Engineer: The site on Paracoccus recombinase RecA mixes acidic side chains, exposed backbone and small hydrophobic patches. How can a nanobody satisfy the polar groups while covering the greasy ones?
The target sequence is MKIFVNSGSTATITATRDIVSGELVAEGALVGFAQADAAEGDLVAIVTEGVFQVDVLTATDVELGDVIYLDAGSLTTDATDTVRAGVAYSAGTSDGVTATVNVKINT
The starting nanobody is QVQLVESGGGLVQPRGSLRLSCAASGFSSNDYSISWYRQAPGKEREMVSTINLGSGRSNYSDSVKGRFTISRDNAKNTVYLHMNSLKPEDTAVYYCNAKLGLINPWGQGTQVTVSS

Co-folded model of the target and the binder:
């Protein structure tokens, strides 16, 4: 099929700053976890699909299906001045600031 | 390799003040959050305060609001916890923790003891 490119599970981006493996970065509306360390200007693969167990900054409990946002490298339930990162794929109990949540990215 | 090192703990009298420091190294940007946690003997670790170094957004647990202030110095990759009006119940080991995607390192902890 000539229009098929790949599964879309990873993307290759040009790092706009130094990146550490495992960081969550945004390329416009696309978010992904860096697969390797990269210097500014280098190509780096990011994982753009999946469900990941991560800490989410939130004062309130998280419910399955809640929208999760990226605020300057940290996940949050606050939509203000953030990029949409995905949705909660599990519930999570907040300790008043943080909940551990399974997050499905780019959805 | 990202690392966090706490300092500034010590013995202080009730209603005294301390400033804790969380020095970060190995981070490539300011796009991460630093949180302070504390754990008293026989108790669960509890959140104290958090700050996003990139956005400046911060929050506090109810137990410390109005007494503690979290701040950042991005030029030094350091976060401070300014603790005022200290009480005996603030006695704990204080840890800093970073939230950076899949990378969630902890510091070694610094002891704060509030005792008359």
């Amino acid at each position: 099929m000539k229009i098929f490119v790949n599964s879309g599970s990873t993307a290759t981006i040009t790092a706009t700053r130094d990146i550490v493996s495992g960081e969550l970065v945004a390329e416009g509306a696309l978010v992904g976890f860096a697969q390797a360390d990269a210097a500014e200007g280098d190509l780096v693969a990011i994982v753009t699909e999946g469900v990941f167990q991560v800490d989410v900054l939130t004062a309130t409990d998280v419910e399955l299906g809640d929208v999760i946002y990226l605020d300057a490298g940290s996940l949050t339930t606050d939509a203000t001045d953030t990029v949409r990162a995905g949705v909660a794929y599990s519930a999570g109990t907040s300790d008043g600031v943080t909940a551990t949540v399974n997050v499905k990215i780019n959805t | 390799q990202v690392q966090l090192v706490e300092s500034g703990g010590g013995l202080v009298q009730p209603r005294g003040s301390l400033r804790l420091s969380c020095a970060a190294s190995g981070f490539s940007s300011n796009d991460y959050s630093i949180s302070w946690y504390r754990q008293a003997p026989g108790k669960e670790r509890e959140m104290v305060s958090t700050i996003n170094l990139g956005s400046g957004r911060s929050n506090y647990s109810d137990s410390v609001k109005g007494r503690f202030t979290i701040s950042r110095d991005n030029a030094k990759n350091t976060v401070y916890l300014h603790m005022n009006s200290l009480k005996p119940e603030d006695t704990a080991v204080y840890y800093c923790n970073a939230k950076l995607g899949l990378i969630n390192p902890w510091g070694q902890g610094t002891q704060v003891t509030v005792s008359s």

Analyst: Every structure and binding verdict here is computed, not measured. Numbering runs sequentially along each chain, not by an antibody scheme.

Engineer: Trial 1 changes the binder's D to N at position 31, K to R at 99 and L to P at 100. D31 pairs with target R17, K99 with target D55, and L100 packs against target E23. Is binding left intact?

Analyst: No, predicted binding is severely impaired, with no reliable pose. Losing a charge pair or constraining CDR3 with proline could be responsible.

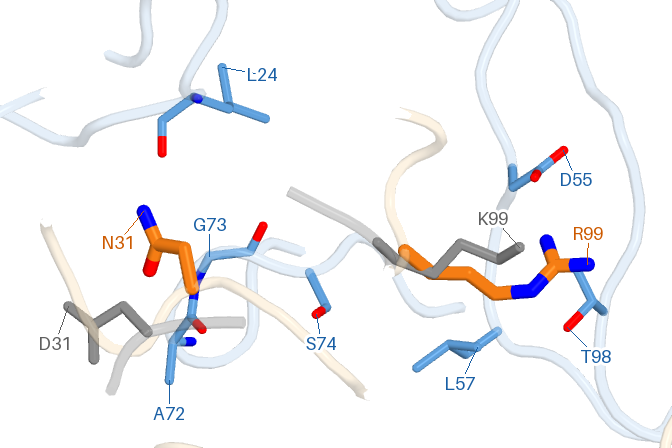
K to R at 99 and D to N at 31, overlaid on the earlier pose near target D55 and A72, with old side chains gray, new ones orange and target residues blue. Here and below, any dashes link polar atoms that lie close in one sampled model; the text goes by what most predictions agree on, which may be fewer bonds.

Engineer: Trial 2 makes S to A at position 33, T to I at 50, K to Y at 99 and L to E at 100. These touch target S74, V97, D55 and E23, respectively. How does it compare with the running best?

Analyst: It is predicted to bind more weakly, and its placement is uncertain. Glutamate near target E23 may be repelled.

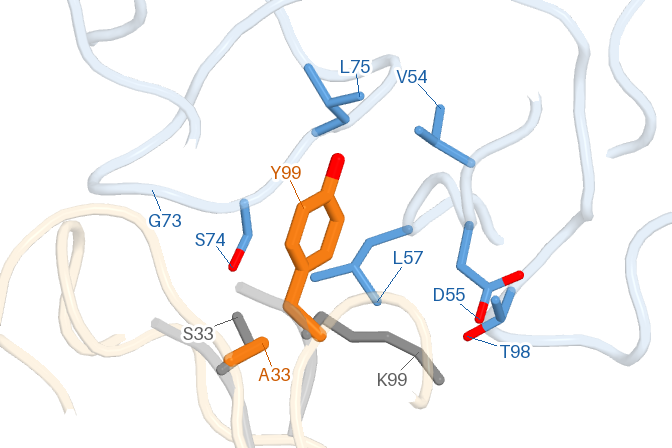
K to Y at 99 and S to A at 33, overlaid on the earlier pose near target D55 and S74.

Engineer: Trial 3 makes Y to I at position 32, G to R at 54 and K to R at 99. The first two meet target A72, Y32 through its backbone; K99 pairs with target D55. True or false: binding weakens.

Analyst: True, as modelled. Without a trustworthy pose, the cause stays open.

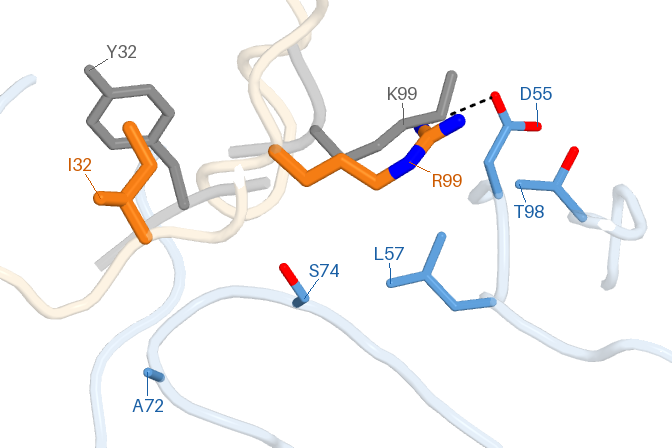
K to R at 99 and Y to I at 32, near target D55 and A72.

Engineer: Trial 4 makes D to L at position 31, S to R at 55 and L to W at 102. D31 pairs with target R17, S55 hydrogen-bonds to target D71, and L102 rests on target G22 and F33. Does binding survive?

Analyst: Predicted binding falls sharply and no clear pose emerges. Arginine and tryptophan may be too bulky here.

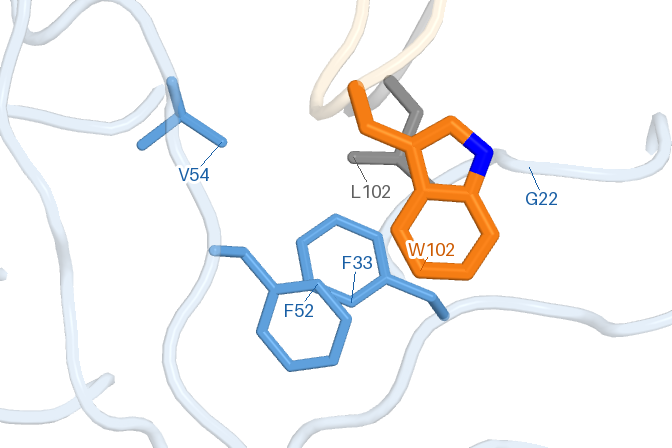
L to W at 102, near target G22 and F33.

Engineer: Trial 5 makes S to K at position 28, G to I at 54 and L to I at 102. S28 hydrogen-bonds to target R17, D18 and E23, G54 grazes target A72, and L102 bonds to target G22's backbone. How does it compare?

Analyst: Much weaker binding is expected, with no dependable pose. Lysine may sit poorly beside target R17.

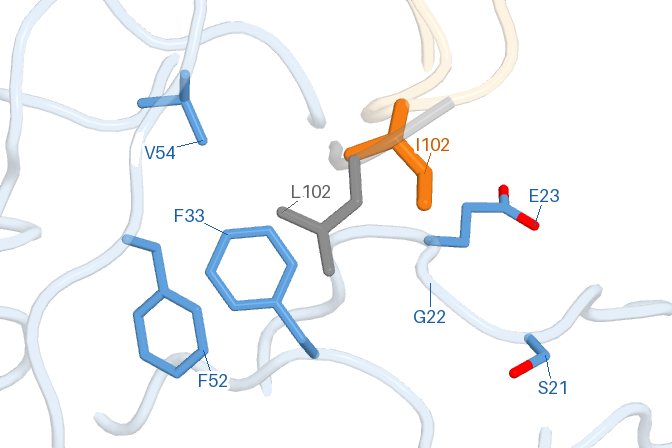
L to I at 102, near target G22 and F33.

Engineer: Trial 6 makes S to L at position 29, R to H at 57, G to W at 101 and I to L at 103. S29 touches target R17, R57 pairs with target D71, and the others lie by target G22. True or false: binding weakens.

Analyst: True, greatly, and the prediction finds no settled pose. Histidine lacks arginine's reach and dependable charge, while tryptophan may crowd the loop.

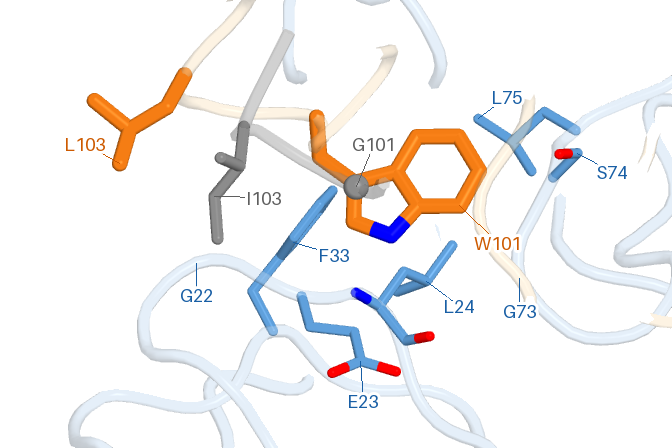
G to W at 101 and I to L at 103, near target G22, L24 and F33.

Engineer: Trial 7 makes Y to Q at position 32, L to Y at 102 and I to T at 103. Y32 bonds to target A72's backbone; the others pack against target G22. Does binding hold?

Analyst: No, predicted binding drops steeply, leaving the pose unresolved. CDR3's packing may be disrupted.

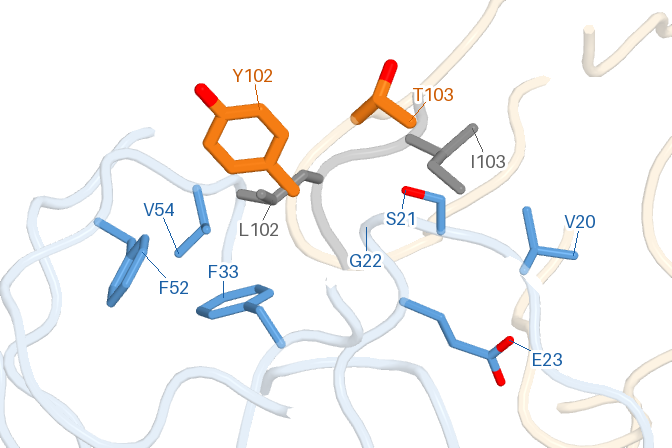
L to Y at 102 and I to T at 103, near target G22 and F33.

Engineer: Trial 8 makes G to V at position 26, S to W at 55 and L to Q at 102. G26 brushes target V20, S55 bonds to target D71, and L102 covers target F33. How does it compare?

Analyst: It is modelled as far weaker, without a credible pose. Replacing a small hydrogen-bond donor and a hydrophobic contact could both cost.

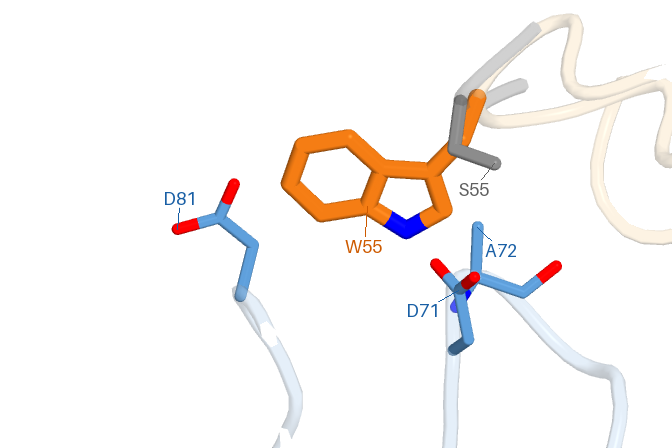
S to W at 55, near target D71 and A72.

Engineer: Trial 9 makes S to A at position 28, K to R at 99, L to I at 102 and I to T at 103. S28 bonds to target R17 and E23, K99 pairs with target D55, and the others touch target G22. True or false: binding weakens.

Analyst: True, by a wide predicted margin. The substitutions look mild, and no reliable pose explains the loss.

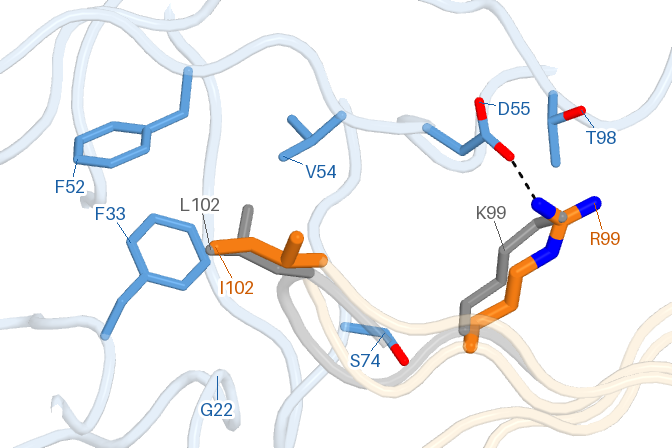
K to R at 99 and L to I at 102, near target D55 and F33.

Engineer: Trial 10 makes T to I at position 50, R to D at 57 and G to S at 101. T50 touches target V97, R57 pairs with target D71, and G101 skims target G22. Is binding preserved?

Analyst: No, it is predicted to suffer badly, with placement uncertain. Reversing the charge facing target D71 is a plausible cause.

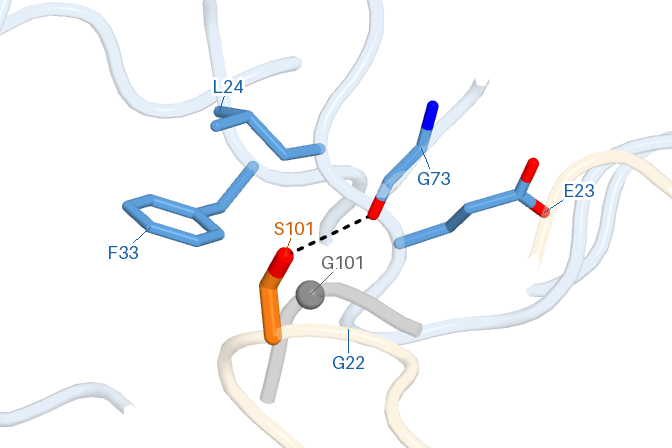
G to S at 101, near target G22, L24 and F33.

Engineer: Trial 11 makes S to L at position 28, D to Y at 31, S to T at 33 and I to Q at 103. S28 and D31 engage target R17, S33 bonds to target S74, and I103 touches target G22. How does it compare?

Analyst: It is predicted to bind more tightly and becomes the running best. Y31 packs against target R17 and A72, T33 keeps the bonds to target S74 while reaching target L57, and Q103 bonds to target S21's backbone. L28 makes little contact, but neighbouring F27 settles against target D18, V20 and D37. Added packing may outweigh the lost polar contacts.

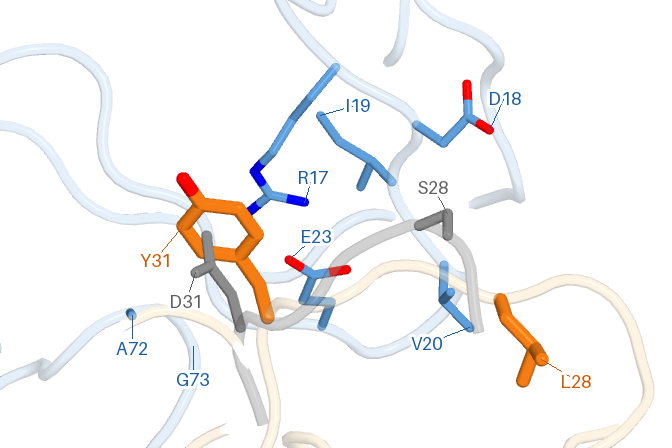
D to Y at 31 and S to L at 28, near target R17, D18 and A72.

Engineer: From there, trial 12 makes N to L at position 52, S to L at 55, R to K at 57 and L to G at 102. The first three lie at target D71; L102 covers target G22 and F33. True or false: binding weakens.

Analyst: True, drastically, in a prediction lacking a firm pose. Glycine removes a packing side chain, and the surroundings of target D71 change all at once.

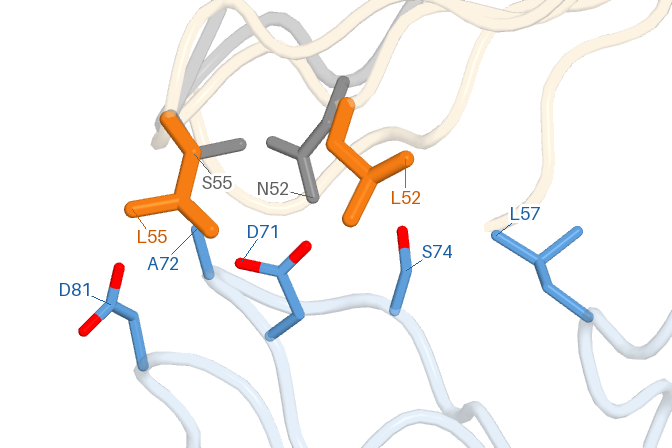
N to L at 52 and S to L at 55, overlaid on the earlier pose near target D71 and A72.

Engineer: Trial 13 makes S to T at position 29, R to A at 57 and Q to I at 103. These bond to target E23, D71 and S21, respectively. Does binding stay intact?

Analyst: No, predicted binding is much poorer. T29 bonds to target R17 and I103 packs against target V20 and G22, but A57 holds nothing and F27 loses its packing. The missing salt bridge probably matters.

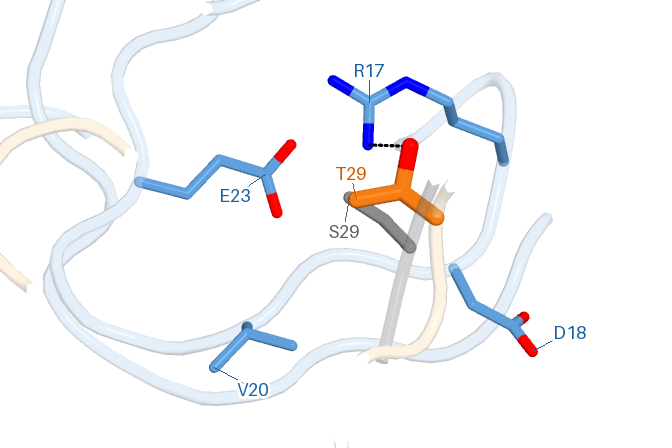
S to T at 29, near target R17 and E23.

Engineer: Trial 14 makes N to D at position 52, L to Q at 100 and Q to I at 103. N52 bonds to target D71's backbone, L100 touches target V20 and E23, and Q103 bonds to target S21. How does it compare?

Analyst: Predicted binding is far tighter, making this the running best. The pose shifts, and D52 hydrogen-bonds along target A72, G73 and S74. Q100 keeps leucine's partners, I103 packs against target V20, and S55 regains its bond to target D71. This network may outweigh repulsion between D52 and target D71.

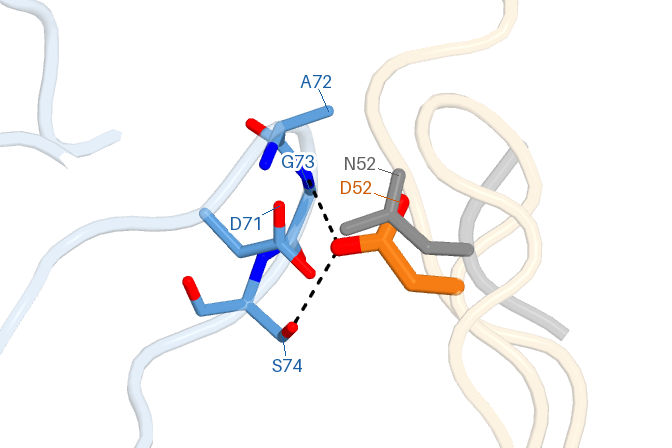
N to D at 52, near target D71, A72, G73 and S74.

Engineer: Building on that, trial 15 makes L to A at position 28, R to E at 57 and N to F at 59. L28 touches target D18, R57 pairs with target D71 and D78, and N59 touches target V97. True or false: binding weakens.

Analyst: True, heavily, as computed. A28 and F59 still pack, but E57 has no lasting contact and D52 loses bonds. The acidic patch likely repels glutamate.

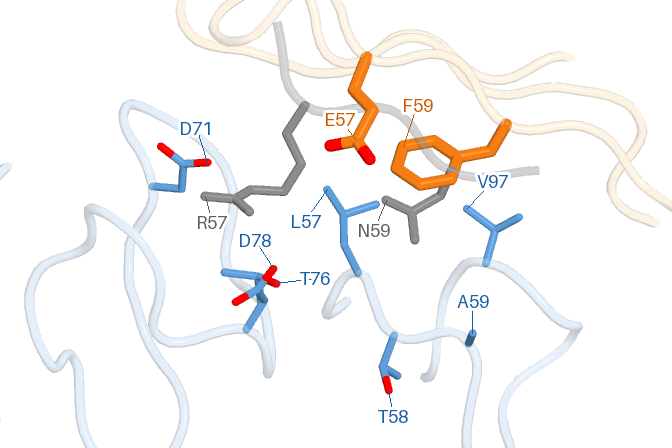
R to E at 57 and N to F at 59, near target D71, D78 and V97.

Engineer: Trial 16 makes L to S at position 28, Y to N at 31, D to N at 52 and S to T at 58. L28 touches target D18, Y31 target R17, and D52 target A72 through S74; S58 has no steady partner. Does binding hold?

Analyst: No, a large loss is predicted. S28 bonds to target D18, but N31 leaves target R17 and N52 bonds only to target D71's backbone. Thinner coverage at both sites may explain it.

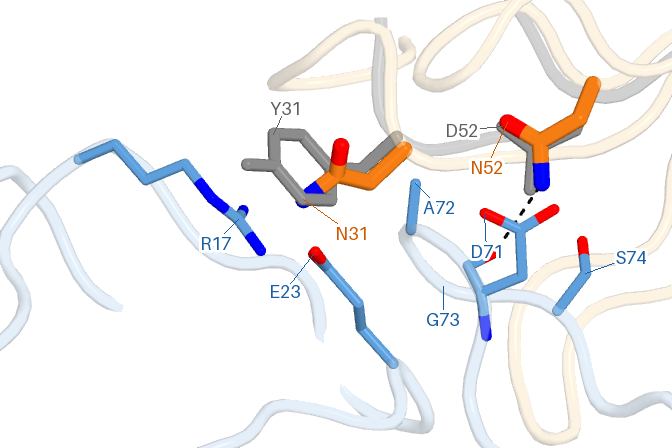
D to N at 52 and Y to N at 31, near target R17, D71 and A72.

Engineer: Trial 17 makes S to Y at position 55, K to N at 99 and G to K at 101. S55 bonds to target D71, K99 pairs with target D55, and G101 grazes target G22. How does it compare?

Analyst: It is expected to bind far more weakly, with no convincing pose. Positions 55 and 101 may lack room.

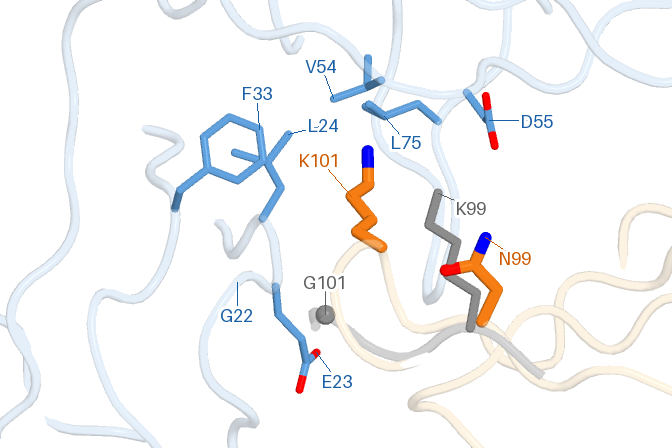
G to K at 101 and K to N at 99, overlaid on the earlier pose near target G22 and D55.

Engineer: Trial 18 makes D to A at position 52, L to Y at 102 and I to V at 103. D52 bonds along target A72 through S74, L102 to target S21's backbone, and I103 touches target V20. True or false: binding weakens.

Analyst: True, and the predicted drop is large. A52 and V103 hardly reach the target, and Y102 loses the backbone bond. The smaller side chains probably leave gaps.

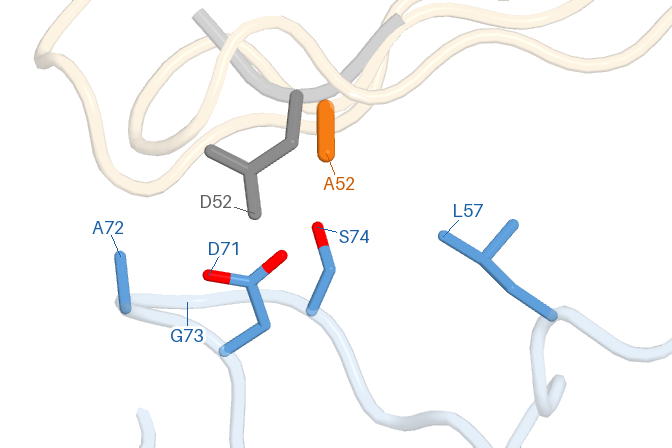
D to A at 52, near target D71 and S74.

Engineer: Trial 19 makes Y to H at position 31, T to I at 50 and D to I at 52. Y31 touches target R17 and A72, T50 target L57, and D52 bonds along target A72 through S74. Is binding left intact?

Analyst: Yes, and the prediction improves, so all three are kept. H31 adds a hydrogen bond to target R17, I50 spans target L57 and V97, and I52 packs against target L57, D71 and S74. Better packing and relief from charge repulsion may compensate for D52's bonds and K99's salt bridge, which also disappears.

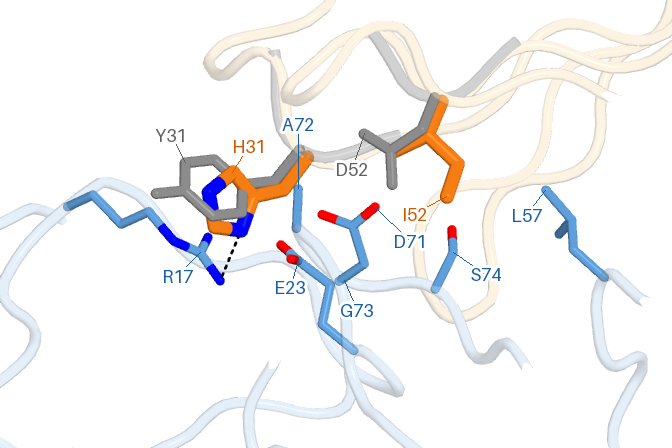
D to I at 52 and Y to H at 31, near target R17, L57 and D71.

Engineer: Which design is best overall?

Analyst: Trial 19's, predicted to bind far better than the start, with a confidently modelled interface.
Its sequence is QVQLVESGGGLVQPRGSLRLSCAASGFLSNHYTISWYRQAPGKEREMVSIIILGSGRSNYSDSVKGRFTISRDNAKNTVYLHMNSLKPEDTAVYYCNAKQGLINPWGQGTQVTVSS

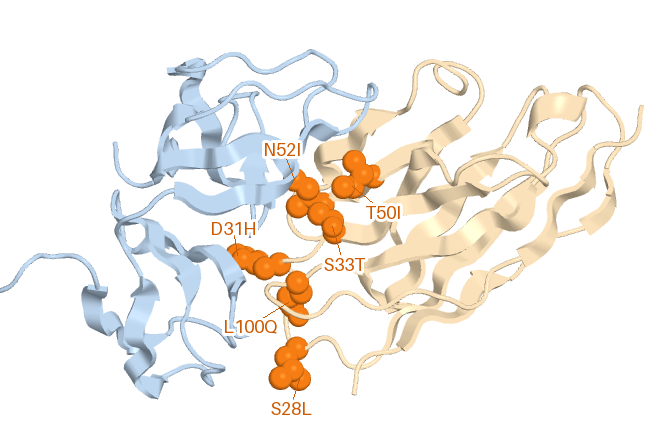
The final complex, with the target pale blue, the binder pale orange and side chains differing from the start as orange spheres.

Engineer: What does this target want from a binder?

Analyst: Substitutions always came in groups, so individual credit is inferred. The predictions favor arginine at binder position 57 facing target D71 and D78, with a small hydrogen-bond donor at 55. They favor isoleucines at 50 and 52 over target L57, and a ring at 31 against target R17. Position 52 also does well with aspartate's hydrogen bonds, while the variant with leucine there fares poorly. In CDR3, they favor Q100, L102 and I103 along target V20 through E23.

Avoid acids at binder position 57, bulk at 55 or 101, and alanine at 52. Every variant replacing R57, L102 or K99 is predicted to be weaker, though K99's salt bridge itself appears dispensable.